The binder covered a patch of strands and loops on a DUF2147 domain-containing protein from Sphingomonadales, where a hydrophobic run of valine, leucine and isoleucine lay beside a more polar stretch. It was an antibody Fv, and residues are numbered sequentially along each chain, with no antibody numbering scheme.

Target sequence: MRPSLAGAAAALALSAQATAADPSVAGTWITADRSAVVRIAECGASLCGTVVQVLATGSDVPRNDARNPNAALRARPLVGVRVLSGFSARGNQWSGGTAYDPKSGNSYRATLALAPGGRLKVTGCVLIVCRSQCWTRS

Starting design: VH: EVQLVESGGGLVQPGGSLRLSCAASGFTFKNYVMNWVRQAPGKGLEWVSWIIQQLDDIYYADSVKGRFTISRDNAKNSLSLQMNSLRDEDTAVYYCARADAFSEKGGMDVWGQGTTVTVSS VL: DIQMTQSPSSVSASVGDRVTITCRASQGISSWLAWYQQKPGKAPKFLIYAASTLYSGVPSRFSGSGSGTDFTLTISSLQPEDFATYYCLQSHSKPLTFGGGTKVEIK

A model of the two together, with the target as the first chain:
């Protein structure tokens, strides 16, 4: 746990090894395509992830949530958008959540798990078809 | 009201081609998995193909692979099925159907009324 | 491919009868099973999803049960509008596959 950024000492202190939340999941993560930094933290009884920084990757990086299916939300800035929500601890991973991708406007049922090398495996599903990507700690 | 309306069926010779269309209304089309299902006269239902835009996943029943092409246009709320090299056994009513991508429903909850394809010798 | 075996292929029944239709998967599909009702010349109607959950607007005389490989649709008291063909569908694995259908007939 990195006290300089996450400050996640409280809620992640649950002890049970078989069902305990992994404290390494909280914190800041760089997305797989390196377009954004996302902060993962507790939000009530679940985990959420919010965009805290948009990284410059050329002219195709949007600054607003322009592809959101809800037209009323399209002008909002990407910084502050909740892109992960509703994750609950389940064994050694966090499941039952939703991932929202502002670049496409698509949402996915999702799971989070630690992967080798301190990376975060983010798996998104539509029905039974799933795809995974790995985020790196910021 | 959620609606799906198929069109483009007709009579065609073996070896011929047809393009079916399905117009969708009353829902956010791009958020749904879209399917084609067919039913030969007096027979049961056969799943033909789906297209999951969100994952770029397209899958076909073995009986139509290489001959049929599913596509969708989310701007026009339309689904298409290009059918080439048609055979007698492709004679059927063709339905378009949507499946909810985010629920545990797992099934096709809204169907069109179908369009009839007849491949006659 | 997962094969879905429905039985019986047809049943003759009277209004008020209890009708039971079964569907067996060739391998485990958890609860990824749906039931459809189809009348002649019409599109199938969604009855039950997730093996046992009634779709909106479906009368409570319909019920579904099962998980894994063996599934049952029950009509507790058959009504005149229930004479139709019933299909199960597995959506656990692609390709999606239907059962062969069960025709519920008068008498």
């Amino acid at each position: 746990m990195r006290p300089s950024l996450a400050g996640a000492a409280a809620a992640l202190a649950l002890s049970a090894q078989a069902t305990a939340a992994d404290p390494s999941v909280a914190g800041t993560w760089i997305t797989a395509d390196r377009s954004a930094v996302v902060r993962i933290a507790e939000c009530g009884a679940s985990l959420c992830g919010t965009v805290v920084q948009v990284l410059a990757t050329g002219s195709d990086v949007p600054r607003n949530d322009a592809r959101n299916p809800n037209a009323a939300l399209r002008a909002r800035p990407l910084v502050g958008v909740r892109v992960l929500s509703g994750f609950s601890a389940r064994g050694n991973q966090w499941s039952g959540g939703t991932a929202y991708d502002p670049k496409s406007g698509n949402s996915y049922r999702a799971t989070l798990a630690l992967a080798p090398g301190g990376r975060l495996k983010v798996t998104g599903c539509v029905l039974i078809v799933c795809r995974s990507q790995c985020w790196t700690r910021s | 009201e959620v609606q799906l309306v198929e069109s483009g069926g007709g009579l065609v010779q073996p070896g011929g081609s047809l393009r079916l269309s399905c117009a969708a209304s009353g829902f956010t089309f791009k958020n749904y998995v879209m399917n084609w299902v067919r039913q030969a006269p007096g027979k049961g239902l056969e799943w033909v193909s789906w297209i999951i835009q969100q994952l770029d996943d397209i899958y076909y029943a073995d009986s139509v692979k290489g001959r049929f092409t599913i596509s969708r246009d989310n701007a026009k709320n339309s689904l298409s099925l290009q059918m080439n090299s048609l055979r007698d056994e492709d004679t059927a009513v063709y339905y378009c159907a949507r499946a909810d991508a985010f629920s545990e429903k797992g099934g096709m909850d809204v169907w069109g009324q179908g369009t009839t394809v007849t491949v006659s010798s | 491919d997962i094969q879905m075996t429905q039985s019986p292929s047809s049943v003759s029944a009277s209004v008020g009868d209890r009708v039971t239709i079964t569907c067996r998967a060739s391998q485990g599909i958890s609860s990824w099973l749906a039931w459809y009702q189809q009348k002649p010349g019409k599109a199938p109607k969604f009855l039950i999803y997730a093996a046992s959950t009634l779709y909106s607007g479906v009368p409570s005389r319909f019920s579904g049960s099962g998980s894994g490989t063996d599934f049952t649709l029950t009509i507790s008291s058959l009504q005149p509008e229930d004479f139709a063909t019933y299909y199960c569908l597995q959506s656990h694995s692609k390709p999606l596959t239907f059962g062969g259908g069960t025709k519920v007939e008068i008498k």

Every structure and binding effect described here was computed, and none was measured.

In the starting model, heavy-chain W50, I52 and L55 of CDR-H2 together covered the target's hydrophobic V126, L127, I128 and V129. Heavy-chain Q54 reached across to target N106 and Y108, heavy-chain D57 formed a salt bridge with target R131, and light-chain W32 rested on target I128. Each trial added one mutation to the running best, initially this design.

The first trial made heavy-chain L55K, replacing a leucine that lay against target Y108, V126, V129 and R131. The mutation was predicted to make a far looser binder than the running best. The variant could not be placed reliably on the target, so its contacts were unknown. A positive charge probably suited neither the valines nor the nearby arginine.

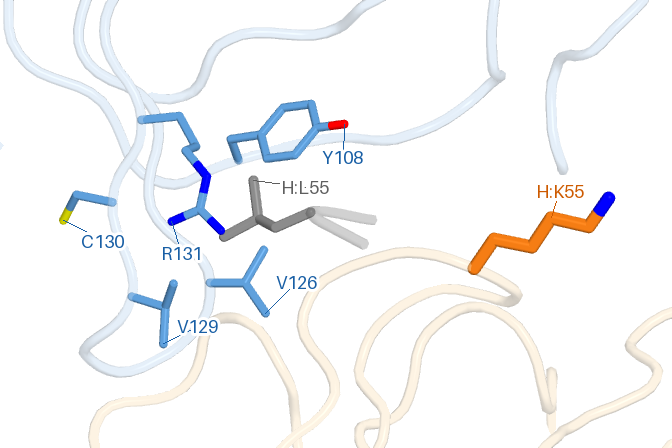
Heavy-chain L55K overlaid on the earlier pose, with the old side chain gray, the new one orange and target Y108, V126, V129, C130 and R131 blue. The close-ups each come from a single predicted structure, whose polar contacts are dashed; the text follows the consensus of the predictions, so the two can differ.

Heavy-chain W50Q exchanged the tryptophan spanning target L127, I128 and V129 for glutamine. Against the running best, computed binding came out far worse. No dependable arrangement of the complex emerged, but a small polar amide would plausibly cover these hydrophobic residues poorly.

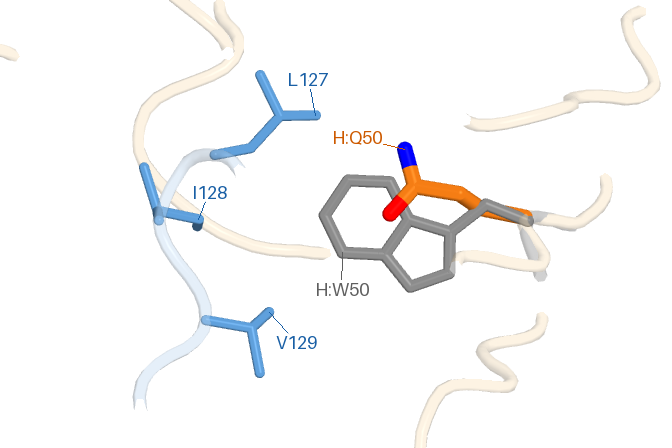
Heavy-chain W50Q overlaid on the earlier pose, beside target L127, I128 and V129.

Heavy-chain W50F put phenylalanine in place of the same tryptophan over target L127, I128 and V129. Benchmarked against the running best, the variant ranked lower for predicted binding. Its position on the target was also uncertain. The milder loss suggested that an aromatic ring supplied part of what the larger indole had offered.

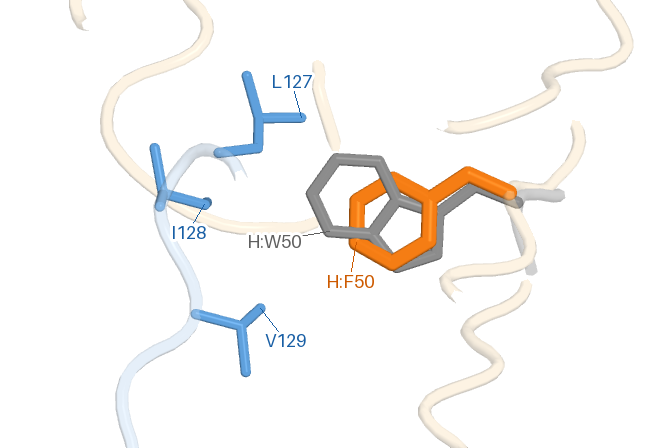
Heavy-chain W50F with target L127, I128 and V129.

In CDR-H3, heavy-chain S103K replaced a serine that only grazed target L127. The variant was a keeper, predicted to bind far better, and became the running best. The lysine itself merely brushed target R109 and L127, but contacts shifted around it. Heavy-chain Q53 gained a hydrogen bond to target N106, heavy-chain E104 settled against target R109, and light-chain W32 reached target L127. Meanwhile, heavy-chain W50 left target I128, and heavy-chain A101 lost its backbone hydrogen bond with target L127. The benefit may have come from this resettling, since the lysine's own contacts did not explain it.

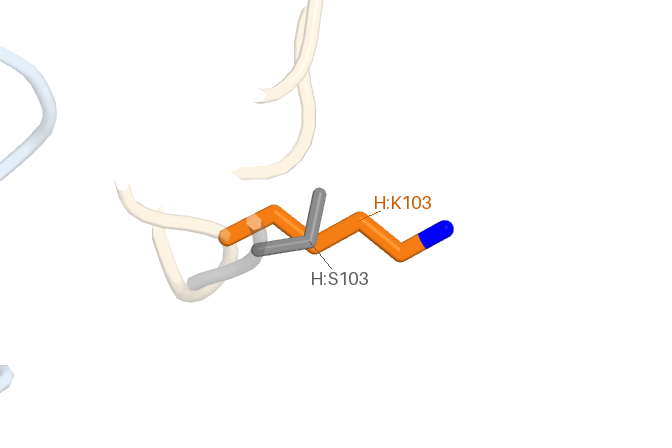
Heavy-chain S103K, with no target residue near enough to be drawn.

Heavy-chain I52F altered the CDR-H2 isoleucine seated on target V126 and V129. The modelled grip loosened sharply relative to the running best, which now carried S103K. No trustworthy placement was found. The rigid ring may have been too large for a space that isoleucine already filled.

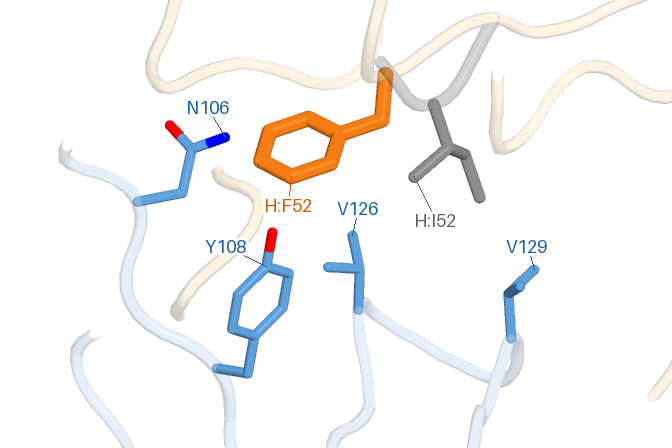
Heavy-chain I52F with target N106, Y108, V126 and V129.

Heavy-chain A101K lengthened a CDR-H3 residue that lightly touched target R109, C125, V126 and L127. With this mutation applied to the running best, binding was expected to weaken greatly. The new contacts could not be established, though a long cationic side chain probably lacked room and may have been repelled by target R109.

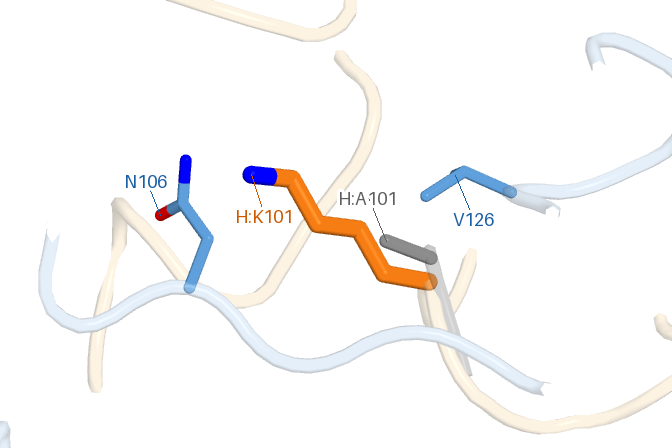
Heavy-chain A101K with target N106 and V126.

Heavy-chain A99T changed another CDR-H3 alanine, this one just within reach of target L127. It was predicted to make a tighter binder than the running best and was carried forward alongside S103K. The threonine now sat against target L127, suggesting that its short branched side chain filled a small gap beside the leucine.

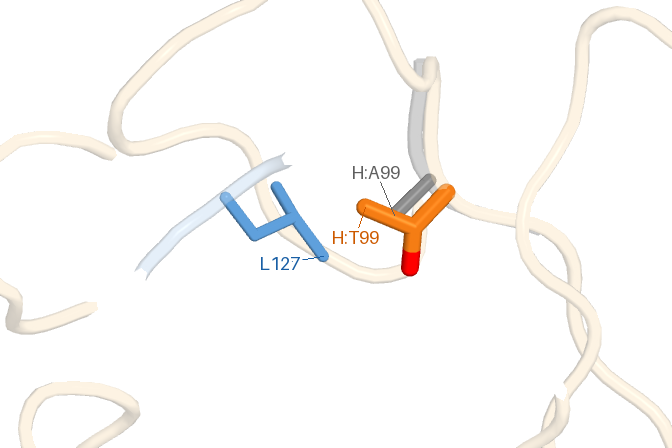
Heavy-chain A99T with target L127.

Heavy-chain Q54Y replaced the CDR-H2 glutamine that contacted target N106, Y108 and V126 and hydrogen-bonded through its backbone to that tyrosine. The computed comparison with the running best showed far worse binding. The new ring touched the same residues, but the backbone hydrogen bond disappeared, as did the bond from heavy-chain Q53 to target N106. The added bulk likely nudged the loop out of position for both.

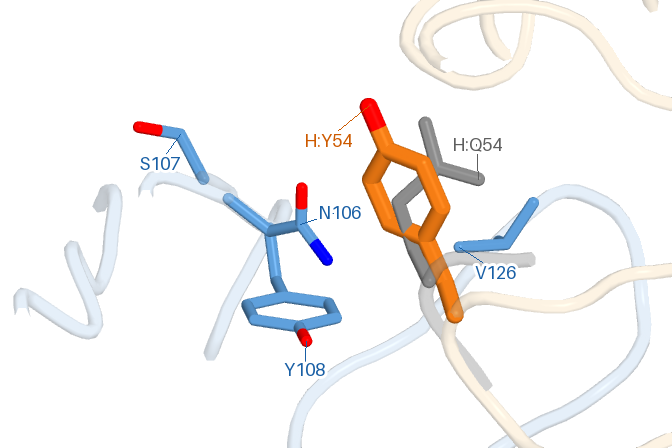
Heavy-chain Q54Y with target N106, S107, Y108 and V126.

Heavy-chain W50F was then tried on the design carrying S103K and A99T, where the tryptophan lay on target L127 and V129. Set against this running best, it ranked far lower for predicted binding. The phenylalanine kept no consistent contact with the target. As with the earlier substitutions here, the result pointed to a need for the full reach of the indole.

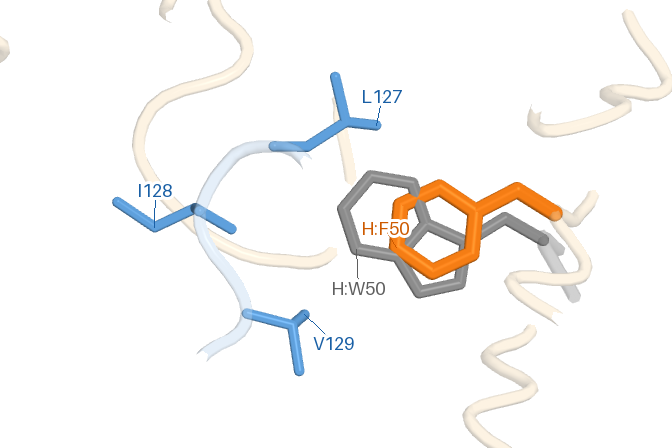
Heavy-chain W50F in this later trial, with target L127, I128 and V129.

Heavy-chain L55Y swapped out the leucine, by then nestled among target Y108, C125, V126, V129 and R131. The variant was dropped, being predicted to bind far worse than the running best. The tyrosine found no lasting hold on the target. Heavy-chain D56 gained a salt bridge with target R131, but heavy-chain W50 came off target V129, and heavy-chain Q54 lost both its contact with target N106 and its backbone hydrogen bond to target Y108. Together with L55K, this suggested a site suited to a compact, nonpolar side chain.

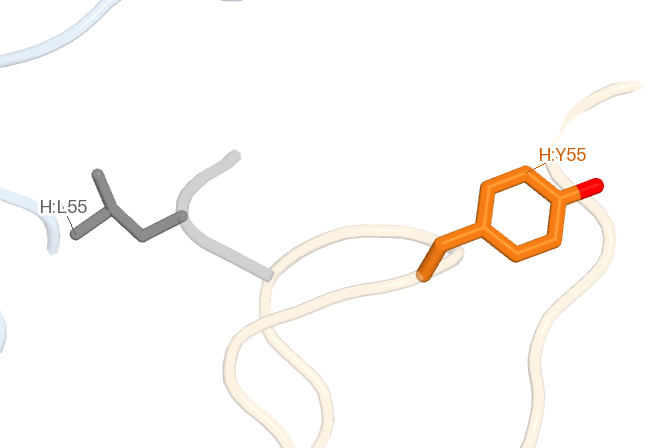
Heavy-chain L55Y, with the previous binder overlaid on the new pose and no target residue near enough to be drawn.

In CDR-H1, heavy-chain K30M replaced a lysine that hydrogen-bonded to the backbone of target S104. The modelled grip tightened, and the variant took over as the running best. Methionine gave up the hydrogen bond and lay against target P69 and G105. Nonpolar contact with the proline was probably worth more than a hydrogen bond for which water could compete.

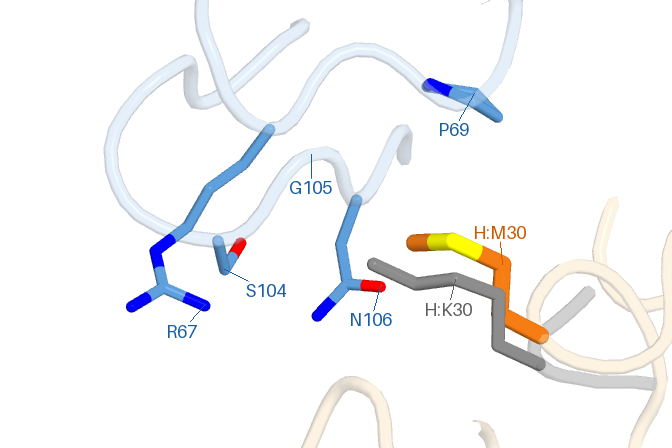
Heavy-chain K30M with target R67, P69, S104, G105 and N106.

Heavy-chain V33L enlarged a CDR-H1 valine that rested on target L127. Once it was applied to the running best, binding was expected to weaken markedly. The leucine still touched target L127, and heavy-chain F102 gained contact with target Y108, so the contacts did not account for the loss. Crowding around target L127 was one possibility.

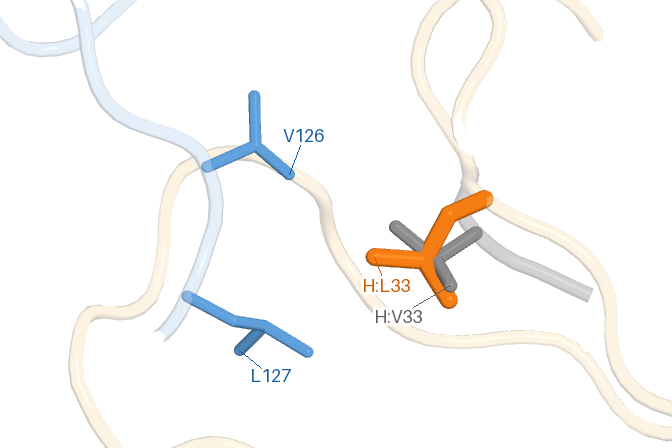
Heavy-chain V33L with target V126 and L127.

Heavy-chain F102T removed a CDR-H3 ring that leaned on target S107. The predicted binding was about the same, neither clearly tighter nor looser, and the running best kept its phenylalanine. Threonine made no persistent contact with the target, which implied that the ring had contributed little.

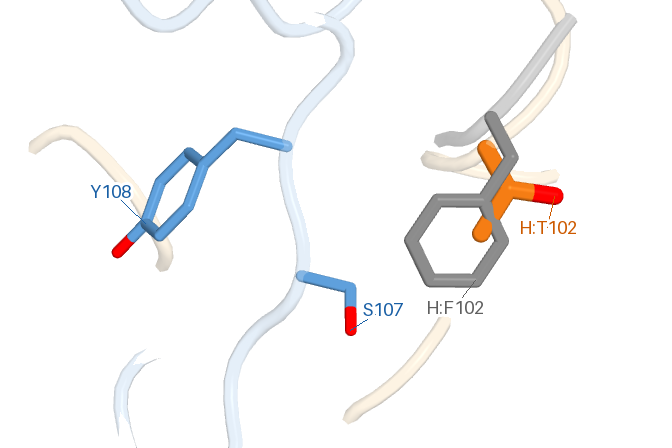
Heavy-chain F102T with target S107 and Y108.

Heavy-chain M30R put arginine in place of the methionine lying on target P69 and G105. Compared with the running best, computed binding was worse, so methionine stayed. The arginine hydrogen-bonded to target N106 and to the backbone of target S104 and G105. Both lysine and arginine had thus trailed methionine, perhaps because their hydrogen bonds did not repay the cost of drawing a charged group out of water.

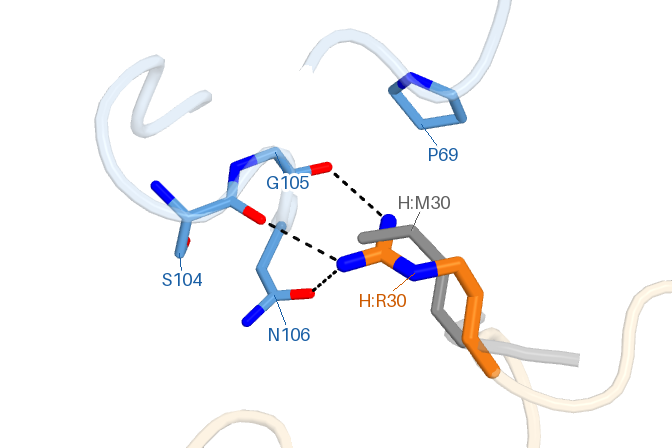
Heavy-chain M30R with target P69, S104, G105 and N106.

The best design of the series carried heavy-chain K30M, A99T and S103K. It ranked far above the start for predicted binding, and its interface was modelled with confidence.

Final design: VH: EVQLVESGGGLVQPGGSLRLSCAASGFTFMNYVMNWVRQAPGKGLEWVSWIIQQLDDIYYADSVKGRFTISRDNAKNSLSLQMNSLRDEDTAVYYCARTDAFKEKGGMDVWGQGTTVTVSS VL: DIQMTQSPSSVSASVGDRVTITCRASQGISSWLAWYQQKPGKAPKFLIYAASTLYSGVPSRFSGSGSGTDFTLTISSLQPEDFATYYCLQSHSKPLTFGGGTKVEIK

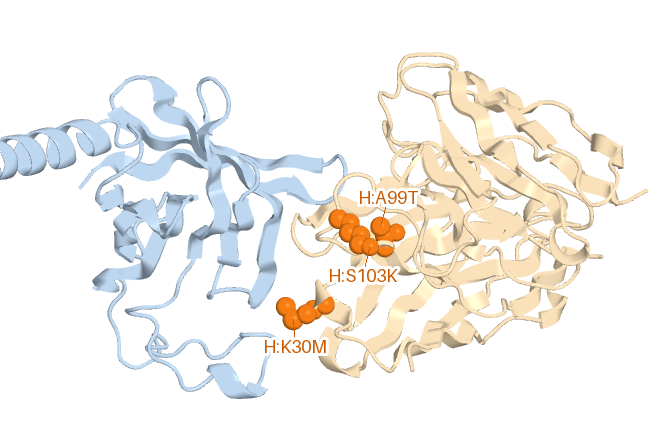
The whole final complex, with the target pale blue, the binder pale orange and the side chains that differ from the start as orange spheres.

Overall, the predictions favored a close hydrophobic fit around target V126, L127 and V129. On the heavy chain, that meant tryptophan at 50, isoleucine at 52, leucine at 55, valine at 33 and threonine at 99, with a small alanine at 101. Glutamine at heavy-chain 54 preserved the loop's hydrogen bonds to target N106 and Y108. Heavy-chain D57 paired with target R131 and light-chain W32 covered target L127 and I128, though neither was varied. Toward the edges, the predictions preferred nonpolar methionine at heavy-chain 30 and lysine over serine at heavy-chain 103, while the ring at heavy-chain 102 appeared dispensable. They argued against a smaller residue at heavy-chain 50, extra bulk at heavy-chain 33, 52, 54 or 55, and long, positively charged side chains at heavy-chain 30, 55 or 101.